# Designing a minibinder against a YCII-related protein

A tyrosine on a helix, close to the open edge of a beta sheet, marks this site on a YCII-related domain-containing protein from Alphaproteobacteria. Its ring offers a packing surface and its hydroxyl a hydrogen bond.

Target sequence: MALLSEGQHLFVAELSYLAPMEEVDALIGPHRAFLKDQYAAGHFLASGAKVPRDGGVIIAIGTDIEEIEALFRLDPFYTSGVAQYRVIEFNPTMVADGLR

Starting binder, 94 residues: SLEAELRIPVEDLSPREKYELRRAFQAVLAEELPGEDVEVTFGFMERARSSSRAREVHASVEADYDPASGEAPQEFARRVYDEALRRQREALAR

Predicted starting complex, target first:
């Protein structure tokens, strides 16, 4: 099965840290557990720290921004308030070979 | 017991304003429910379109709490949020 199906959009979530790094670091374990669950469910394509590391990026796959935002709200970084989310939805009309 | 969830449209707050609002919310809640074991969510999300309707704070509270005045859980949560916002605004006006 293709990673991206016709009609699916990509959702770029930019996370920006709001709290001191000590507070963020304390939640990295739970945050990674959240990511693992979403990858296992097929909802997330990629994620990682920004450069410079003042937050992160998550790329999700779906068809409905409200449903994807609901997944993002499960993130301990979100629920604790140590990071804010800014979400961009786009229609990937061109993708690399192998994604489809 | 108390279970409440709010999703409130917010203005475009700076990172410092967001951090202070979160801390004010936690402080007000601790004063209202002293000694209680409280589960709290307080998160910020926005969409890239920059509409104020696309920005929100998600606040939720869960505690073993029995409001003596008959105050509904949502009314309690909103009152805590409104006081937090007031404290944040006062701090920024100094």
């Amino acid at each position: 099965m293709a990673l991206l199906s016709e009609g699916q959009h990509l959702f770029v979530a930019e996370l920006s840290y709001l709290a001191p790094m000590e507070e963020v670091d304390a939640l990295i374990g739970p945050h990674r557990a959240f990511l693992k669950d979403q990858y296992a469910a097929g909802h997330f394509l990629a994620s990682g720290a920004k450069v410079p590391r003042d937050g992160g990026v998550i790329i999700a796959i779906g068809t409905d921004i409200e449903e994807i935002e609901a997944l993002f709200r499960l993130d301990p970084f979100y629920t604790s308030g140590v990071a804010q989310y800014r979400v961009i939805e786009f229609n990937p009309t061109m993708v690399a070979d192998g994604l489809r | 017991s108390l279970e409440a969830e709010l999703r409130i449209p917010v203005e475009d707050l700076s990172p410092r304003e967001k951090y202070e609002l979160r801390r004010a919310f936690q402080a007000v809640l601790a004063e209202e429910l002293p000694g209680e074991d409280v589960e709290v969510t307080f998160g910020f999300m926005e969409r890239a379109r920059s509409s104020s309707r696309a920005r929100e704070v998600h606040a939720s509270v869960e505690a073993d709490y029995d409001p003596a005045s008959g105050e509904a859980p949502q009314e309690f949560a909103r009152r805590v949020y409104d006081e937090a916002l007031r404290r944040q605004r006062e701090a920024l006006a100094r």

That tyrosine is target Tyr78. The binder's second strand runs past it and pairs with target Tyr85 and Val87, while its first helix lies near target Leu18 and Glu23. All structures and binding outcomes here come from computation, not measurement. Substitutions are always in the binder, and each mutant is made from and compared with the incumbent, the best design so far.

1. Arg22Lys+Ala48Phe alters an arginine that contacts target Glu23, Ser80 and Gly81, and a loop alanine against target Val87 and Ile88. The predicted effect on binding is neutral, so the start remains the incumbent. Binder Lys22 keeps the salt bridge to Glu23 but loses the hydrogen bond to Ser80. Binder Phe48 finds no new partners, suggesting that its ring has little to add.

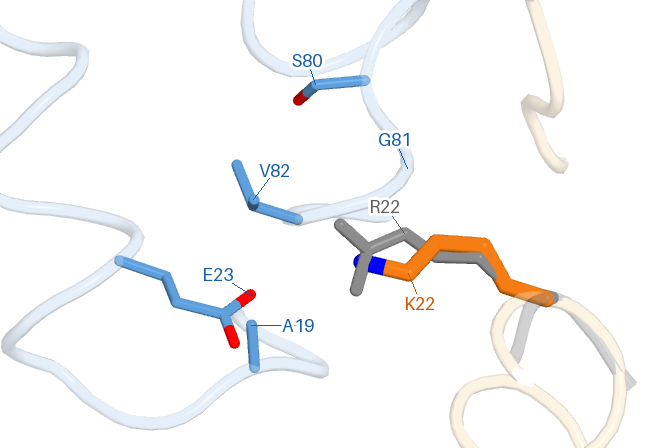
Arg22Lys, with the old side chain gray, the new one orange, and target residues including Glu23 and Ser80 blue. Only one of the repeated predictions is pictured each time, with dashes for its possible hydrogen bonds; the text goes by what most predictions agree on, which may be fewer bonds.

2. Arg7Met+Lys18Leu replaces an arginine close to the like-charged target Arg73, and a helix lysine that touches target Leu18 and hydrogen-bonds to Gln84. In silico, the pair should not appreciably alter affinity. The methionine only grazes Arg73, and the new leucine keeps target Leu18 but loses Gln84. Reduced repulsion may offset the lost bond.

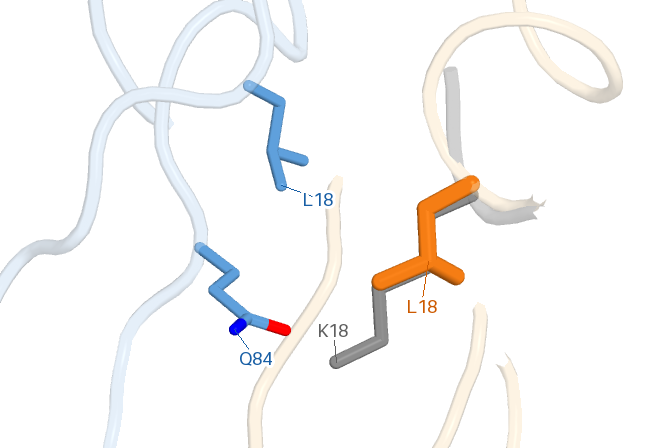
Lys18Leu beside target Leu18 and Gln84.

3. Thr41Ile+Phe42Gln changes the second strand, where the threonine rests on target Thr79 and the phenylalanine's backbone bonds to Thr79 and Gly81. Predicted affinity stands far below the incumbent's. No reliable bound arrangement emerges. Glutamine could make the same backbone bonds, so the missing ring or hydroxyl may help position this strand.

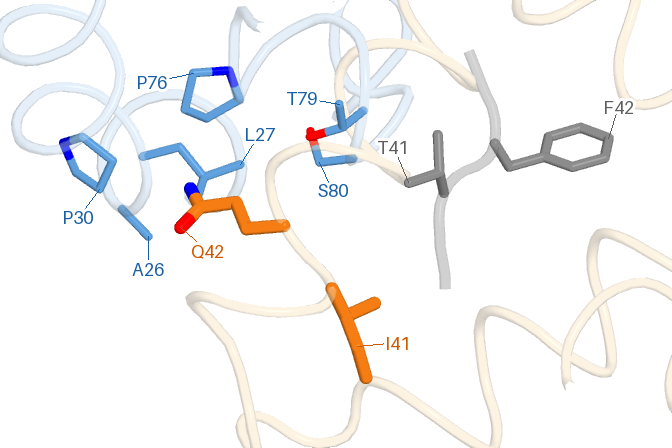
Thr41Ile+Phe42Gln laid onto the incumbent's pose, near target Thr79 and Ser80.

4. Glu46Gly+Arg47Ser trims a glutamate lying against target Arg86, and an arginine that touches target Ile65 and forms a salt bridge with Glu69. The pair is predicted to be neutral for binding. Binder Gly46 retains the backbone bonds to target Tyr85 and Val87, and the serine contacts Val87. Backbone pairing seems to matter more here than these side chains.

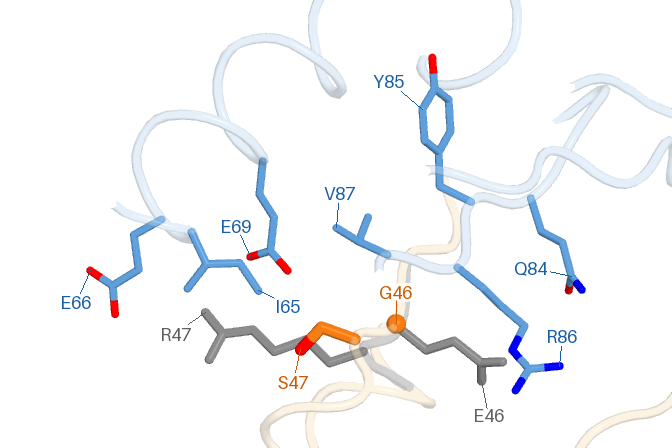
Glu46Gly+Arg47Ser beside target Glu69, Tyr85, Arg86 and Val87.

5. Val40Ser+Glu46Ala changes a strand valine that just reaches target Thr79, and the same glutamate beside target Arg86. The computed consequence is that binding worsens sharply. The binder cannot be placed with confidence. Since glycine is tolerated at position 46, suspicion falls on Val40Ser, which may weaken the binder's own hydrophobic packing.

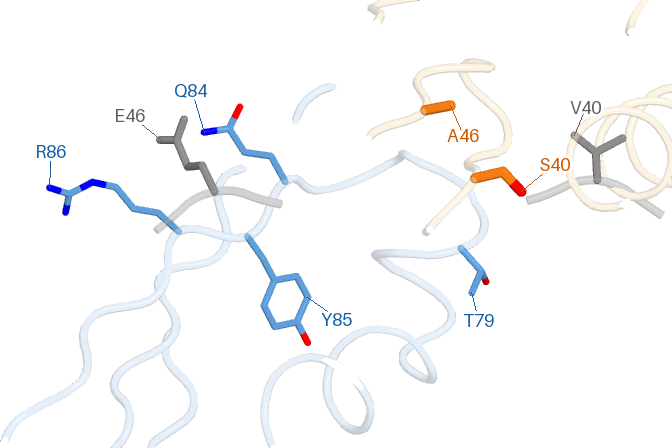
Val40Ser+Glu46Ala laid onto the incumbent's pose, near target Thr79 and Arg86.

6. Arg7Trp+Pro15Trp replaces the arginine against target Arg73 and a helix proline that skims target Leu18. The prediction is no real gain, no real loss. Binder Trp7 lies on Arg73, while binder Trp15 covers target Leu18 and Ala19 and bonds to the Tyr17 backbone. Losses elsewhere, including binder Arg22's bond to target Ser80, may cancel these additions.

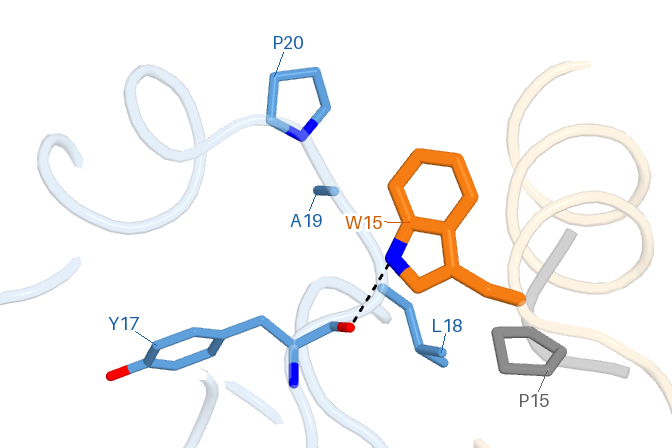
Pro15Trp beside target Tyr17, Leu18 and Ala19.

7. Met45Pro+His58Glu replaces a methionine nestled among target Glu69, Arg73, Tyr78, Tyr85 and Val87, and a third-strand histidine against Tyr78. The computed call is strongly unfavorable. No dependable complex results. Proline lacks methionine's reach and fits strands poorly, making it a plausible cause, though the new glutamate may contribute.

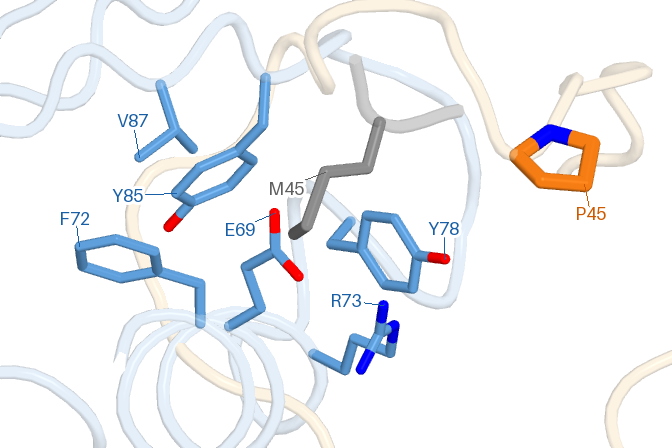
Met45Pro laid onto the incumbent's pose, among target Glu69, Arg73, Tyr78 and Tyr85.

8. Lys18Leu+Arg22Asn removes the lysine's hydrogen-bonding group beside target Gln84 and the charge paired with target Glu23. In silico, this should lower affinity greatly. The binder's placement becomes uncertain. Lys18Leu is tolerated in mutant 2, so the cause could be the asparagine or the combined loss of positive charge from this helix.

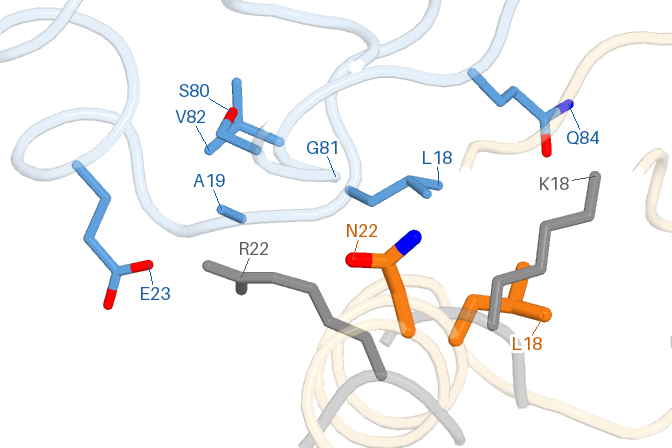
Lys18Leu+Arg22Asn with target Leu18, Glu23, Ser80 and Gln84.

9. Arg22Asn+Ala59Val changes the arginine contacting target Glu23, Ser80 and Gly81, and a third-strand alanine with no lasting target contact. Predicted affinity stands above the incumbent's, and both substitutions are carried forward. Binder Asn22 gives up the salt bridge but keeps the bond to the Ser80 backbone, and binder Tyr19 gains packing with target Leu18 and Glu23. The valine stays off the target and may stabilize its own strand, though neither substitution can be credited alone. Mutant 8 now looks like a problem of combination.

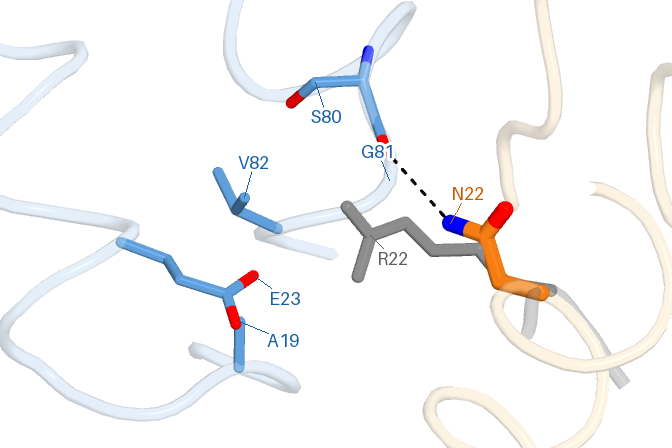
Arg22Asn beside target Glu23, Ser80 and Gly81.

10. Gly43Phe+Arg53Glu changes a strand glycine that brushes target Tyr78, and a loop arginine with no regular target partner. The pair is predicted to be highly unfavorable for binding. The new ring contacts target Tyr78, Ala83, Gln84 and Tyr85, but binder Phe42 and Asn22 lose their bonds to target Thr79 and Ser80, respectively. Added bulk probably wedges the backbones apart.

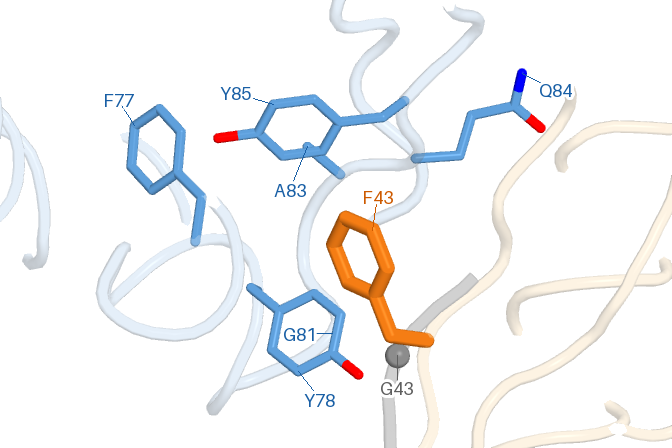
Gly43Phe among target Tyr78, Ala83, Gln84 and Tyr85.

11. Asn22Thr+Thr41Gln replaces the asparagine bonded to target Ser80 and the threonine on target Thr79. Modelled binding worsens markedly. Binder Thr22 touches target Gly81 without the Ser80 bond, binder Gln41 turns to target Arg73, and binder Phe42 loses its backbone bond to Thr79. Together the substitutions appear to loosen the hold on the end of this target helix.

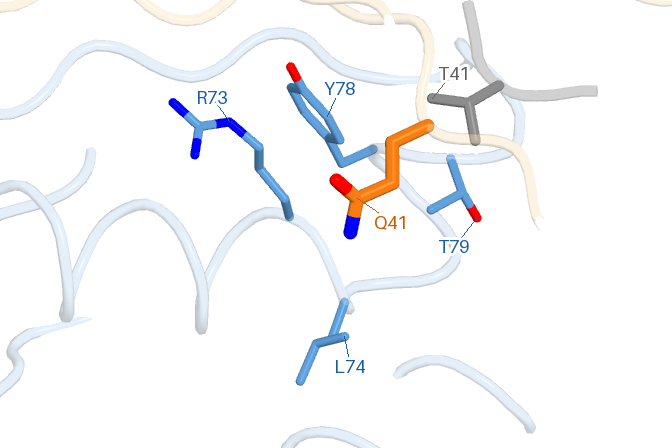
Thr41Gln beside target Arg73, Tyr78 and Thr79.

12. Gly43Ile+Met45Val changes the glycine by target Tyr78 and the methionine now touching target Glu69, Phe72, Tyr78, Tyr85 and Val87. This mutant is one to drop, as it is expected to bind far worse. It has no trustworthy docked position. Both new residues suit strands, so shape is the likelier problem: too much bulk at 43, too little reach at 45, or both.

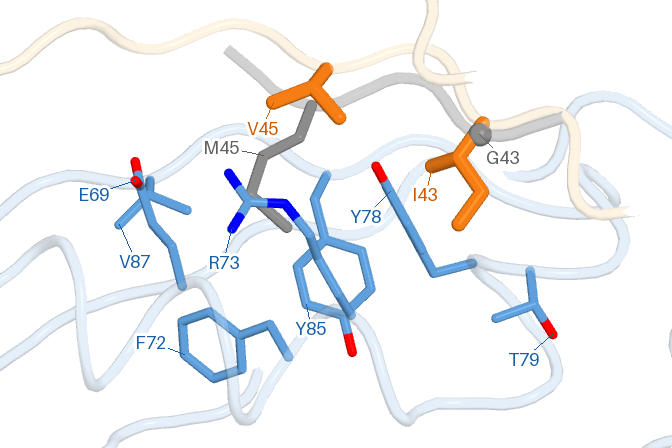
Gly43Ile+Met45Val laid onto the incumbent's pose, near target Phe72, Tyr78 and Tyr85.

13. Arg7Ile+Arg53Lys replaces the arginine near target Arg73 and the loop arginine that makes no consistent contact. The predicted effect on binding is strongly unfavorable. The complex is no longer modelled with confidence. The contacts do not explain this, since position 7 accepts methionine and tryptophan in earlier mutants and lysine preserves the charge at 53.

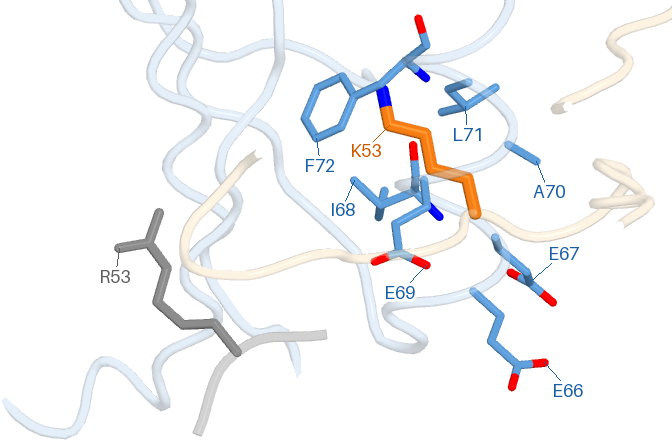
Arg53Lys laid onto the incumbent's pose, with target residues Glu66 through Phe72.

14. Asn22Arg+Arg94Gln reverts the asparagine bonded to target Ser80 and changes the binder's last residue, which has no stable target contact. In silico, affinity should stay about the same. Binder Arg22 keeps the Ser80 bond and regains its salt bridge to target Glu23, while binder Tyr19 loses its contacts with that glutamate. The two may compete for it. The tie hints that binder Val59 contributes to the gain in mutant 9.

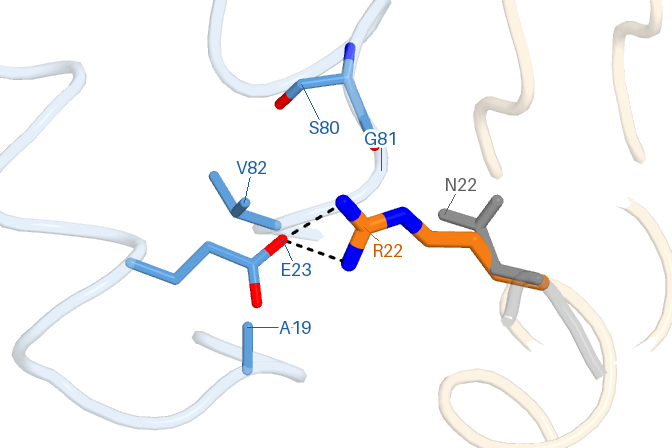
Asn22Arg beside target Glu23, Ser80 and Gly81.

15. Lys18Met+Tyr19Leu replaces the lysine contacting target Leu18 and Gln84, and a tyrosine spread over target Leu18, Ala19, Pro20 and Glu23. Computed affinity stands roughly level with the incumbent's. The methionine packs against both of the lysine's partners, but the leucine reaches only Ala19. A new salt bridge from binder Arg23 to target Glu23 may help compensate.

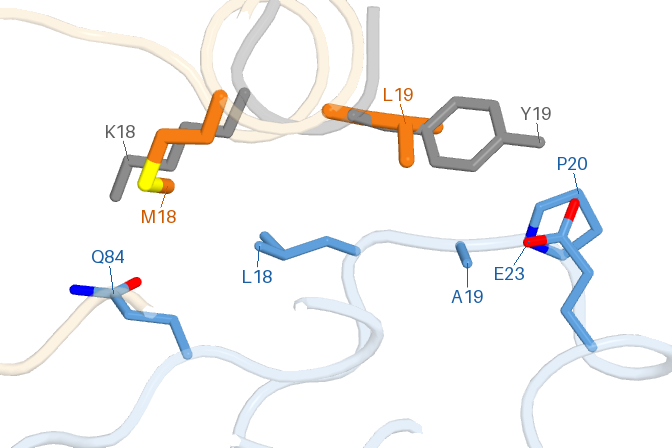
Lys18Met+Tyr19Leu beside target Leu18, Ala19, Glu23 and Gln84.

16. Arg55Val+His58Thr changes the third strand, where the arginine has no persistent target contact and the histidine packs against and hydrogen-bonds to target Tyr78. The pair is predicted to be favorable for binding and joins the incumbent. The threonine keeps both interactions, and the valine lightly touches target Gln84. Binder Phe42 and Gly43 gain backbone bonds to target Gly81 and Tyr78, respectively. Valine and threonine branch at the beta carbon and favor strands, so they may steady the sheet that meets the target.

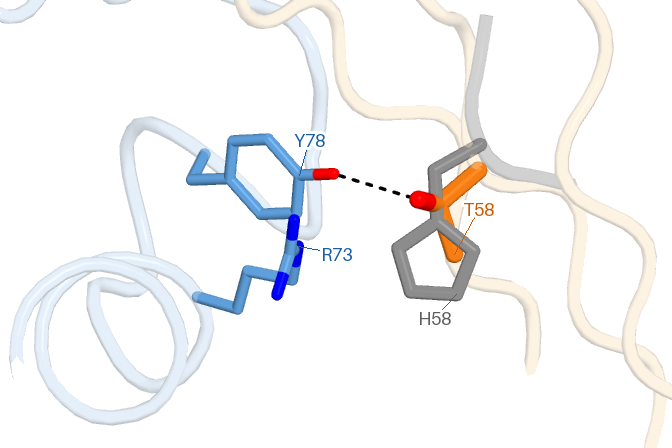
His58Thr beside target Arg73 and Tyr78.

17. Ala48Gly+Val55Arg changes the alanine that bonds to the backbone of target Val87 and rests on Ile88, and the valine near target Gln84. Predicted binding worsens. The glycine loses both interactions, only skimming target Arg86 and Val87, and the restored arginine sits near the like-charged Arg86. A looser loop, charge repulsion or both could be responsible.

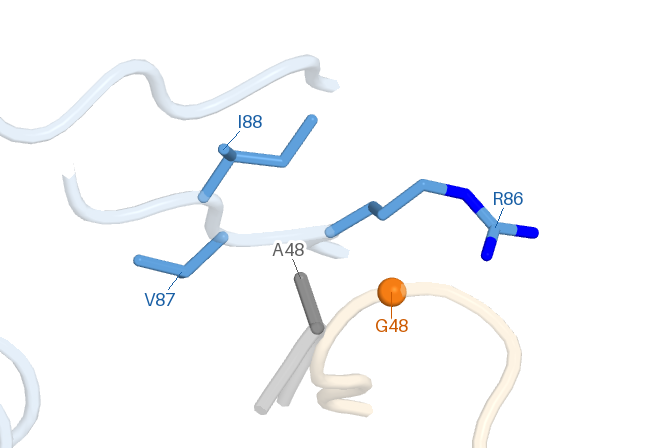
Ala48Gly beside target Arg86, Val87 and Ile88.

18. Gly43Ile+Met45Pro replaces the glycine whose backbone now bonds to target Tyr78, and the methionine against target Glu69, Arg73, Tyr78 and Tyr85. This mutant is dropped, with far weaker binding predicted. No convincing bound position is found. As in mutants 7 and 12, crowding at 43 or lost packing at 45 probably upsets the paired strand.

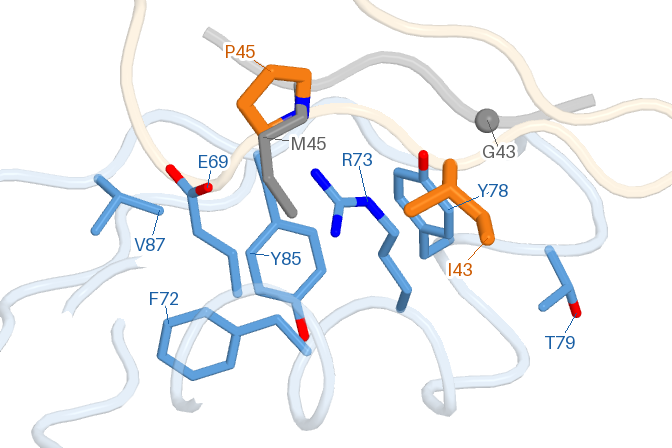
Gly43Ile+Met45Pro laid onto the incumbent's pose, near target Arg73, Tyr78 and Tyr85.

The best design is mutant 16, which carries Arg22Asn+Arg55Val+His58Thr+Ala59Val. It is predicted to bind far better than the start, and its interface is modelled with confidence.

Final sequence: SLEAELRIPVEDLSPREKYELNRAFQAVLAEELPGEDVEVTFGFMERARSSSRAVEVTVSVEADYDPASGEAPQEFARRVYDEALRRQREALAR

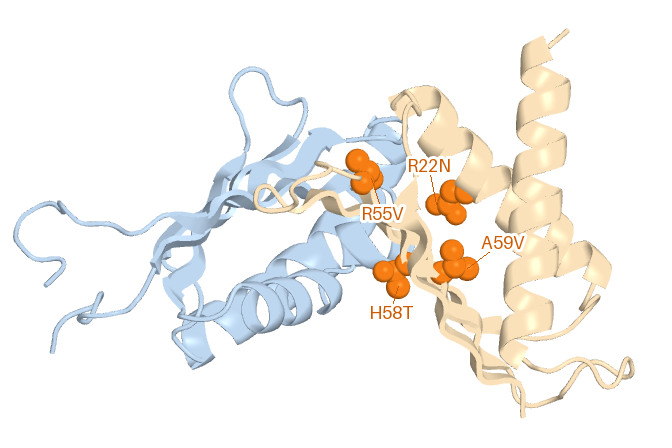
The final complex, with the target pale blue, the binder pale orange, and side chains that differ from the start as orange spheres.

Against this target, the predictions favor a binder whose backbone, from position 42 to 48, pairs with target Thr79, Gly81, Tyr85 and Val87. Along that stretch they favor keeping binder Thr41 and Phe42, glycine at 43 beside target Tyr78, and a long, flexible hydrophobic side chain, methionine, at 45. Position 48 accepts alanine or phenylalanine against target Ile88, while the side chains at 46 and 47 seem dispensable.

On the binder's helix, the predictions favor asparagine or arginine at 22, both of which bond to the backbone of target Ser80, though lysine is also tolerated. On its third strand they favor beta-branched residues at 55, 58 and 59, with Thr58 bonding to target Tyr78. They argue against bulk at 43, proline or valine at 45, serine at 40, glycine at 48, and leucine at 18 combined with asparagine at 22. Because every mutant carries two substitutions, each single-position preference remains an inference.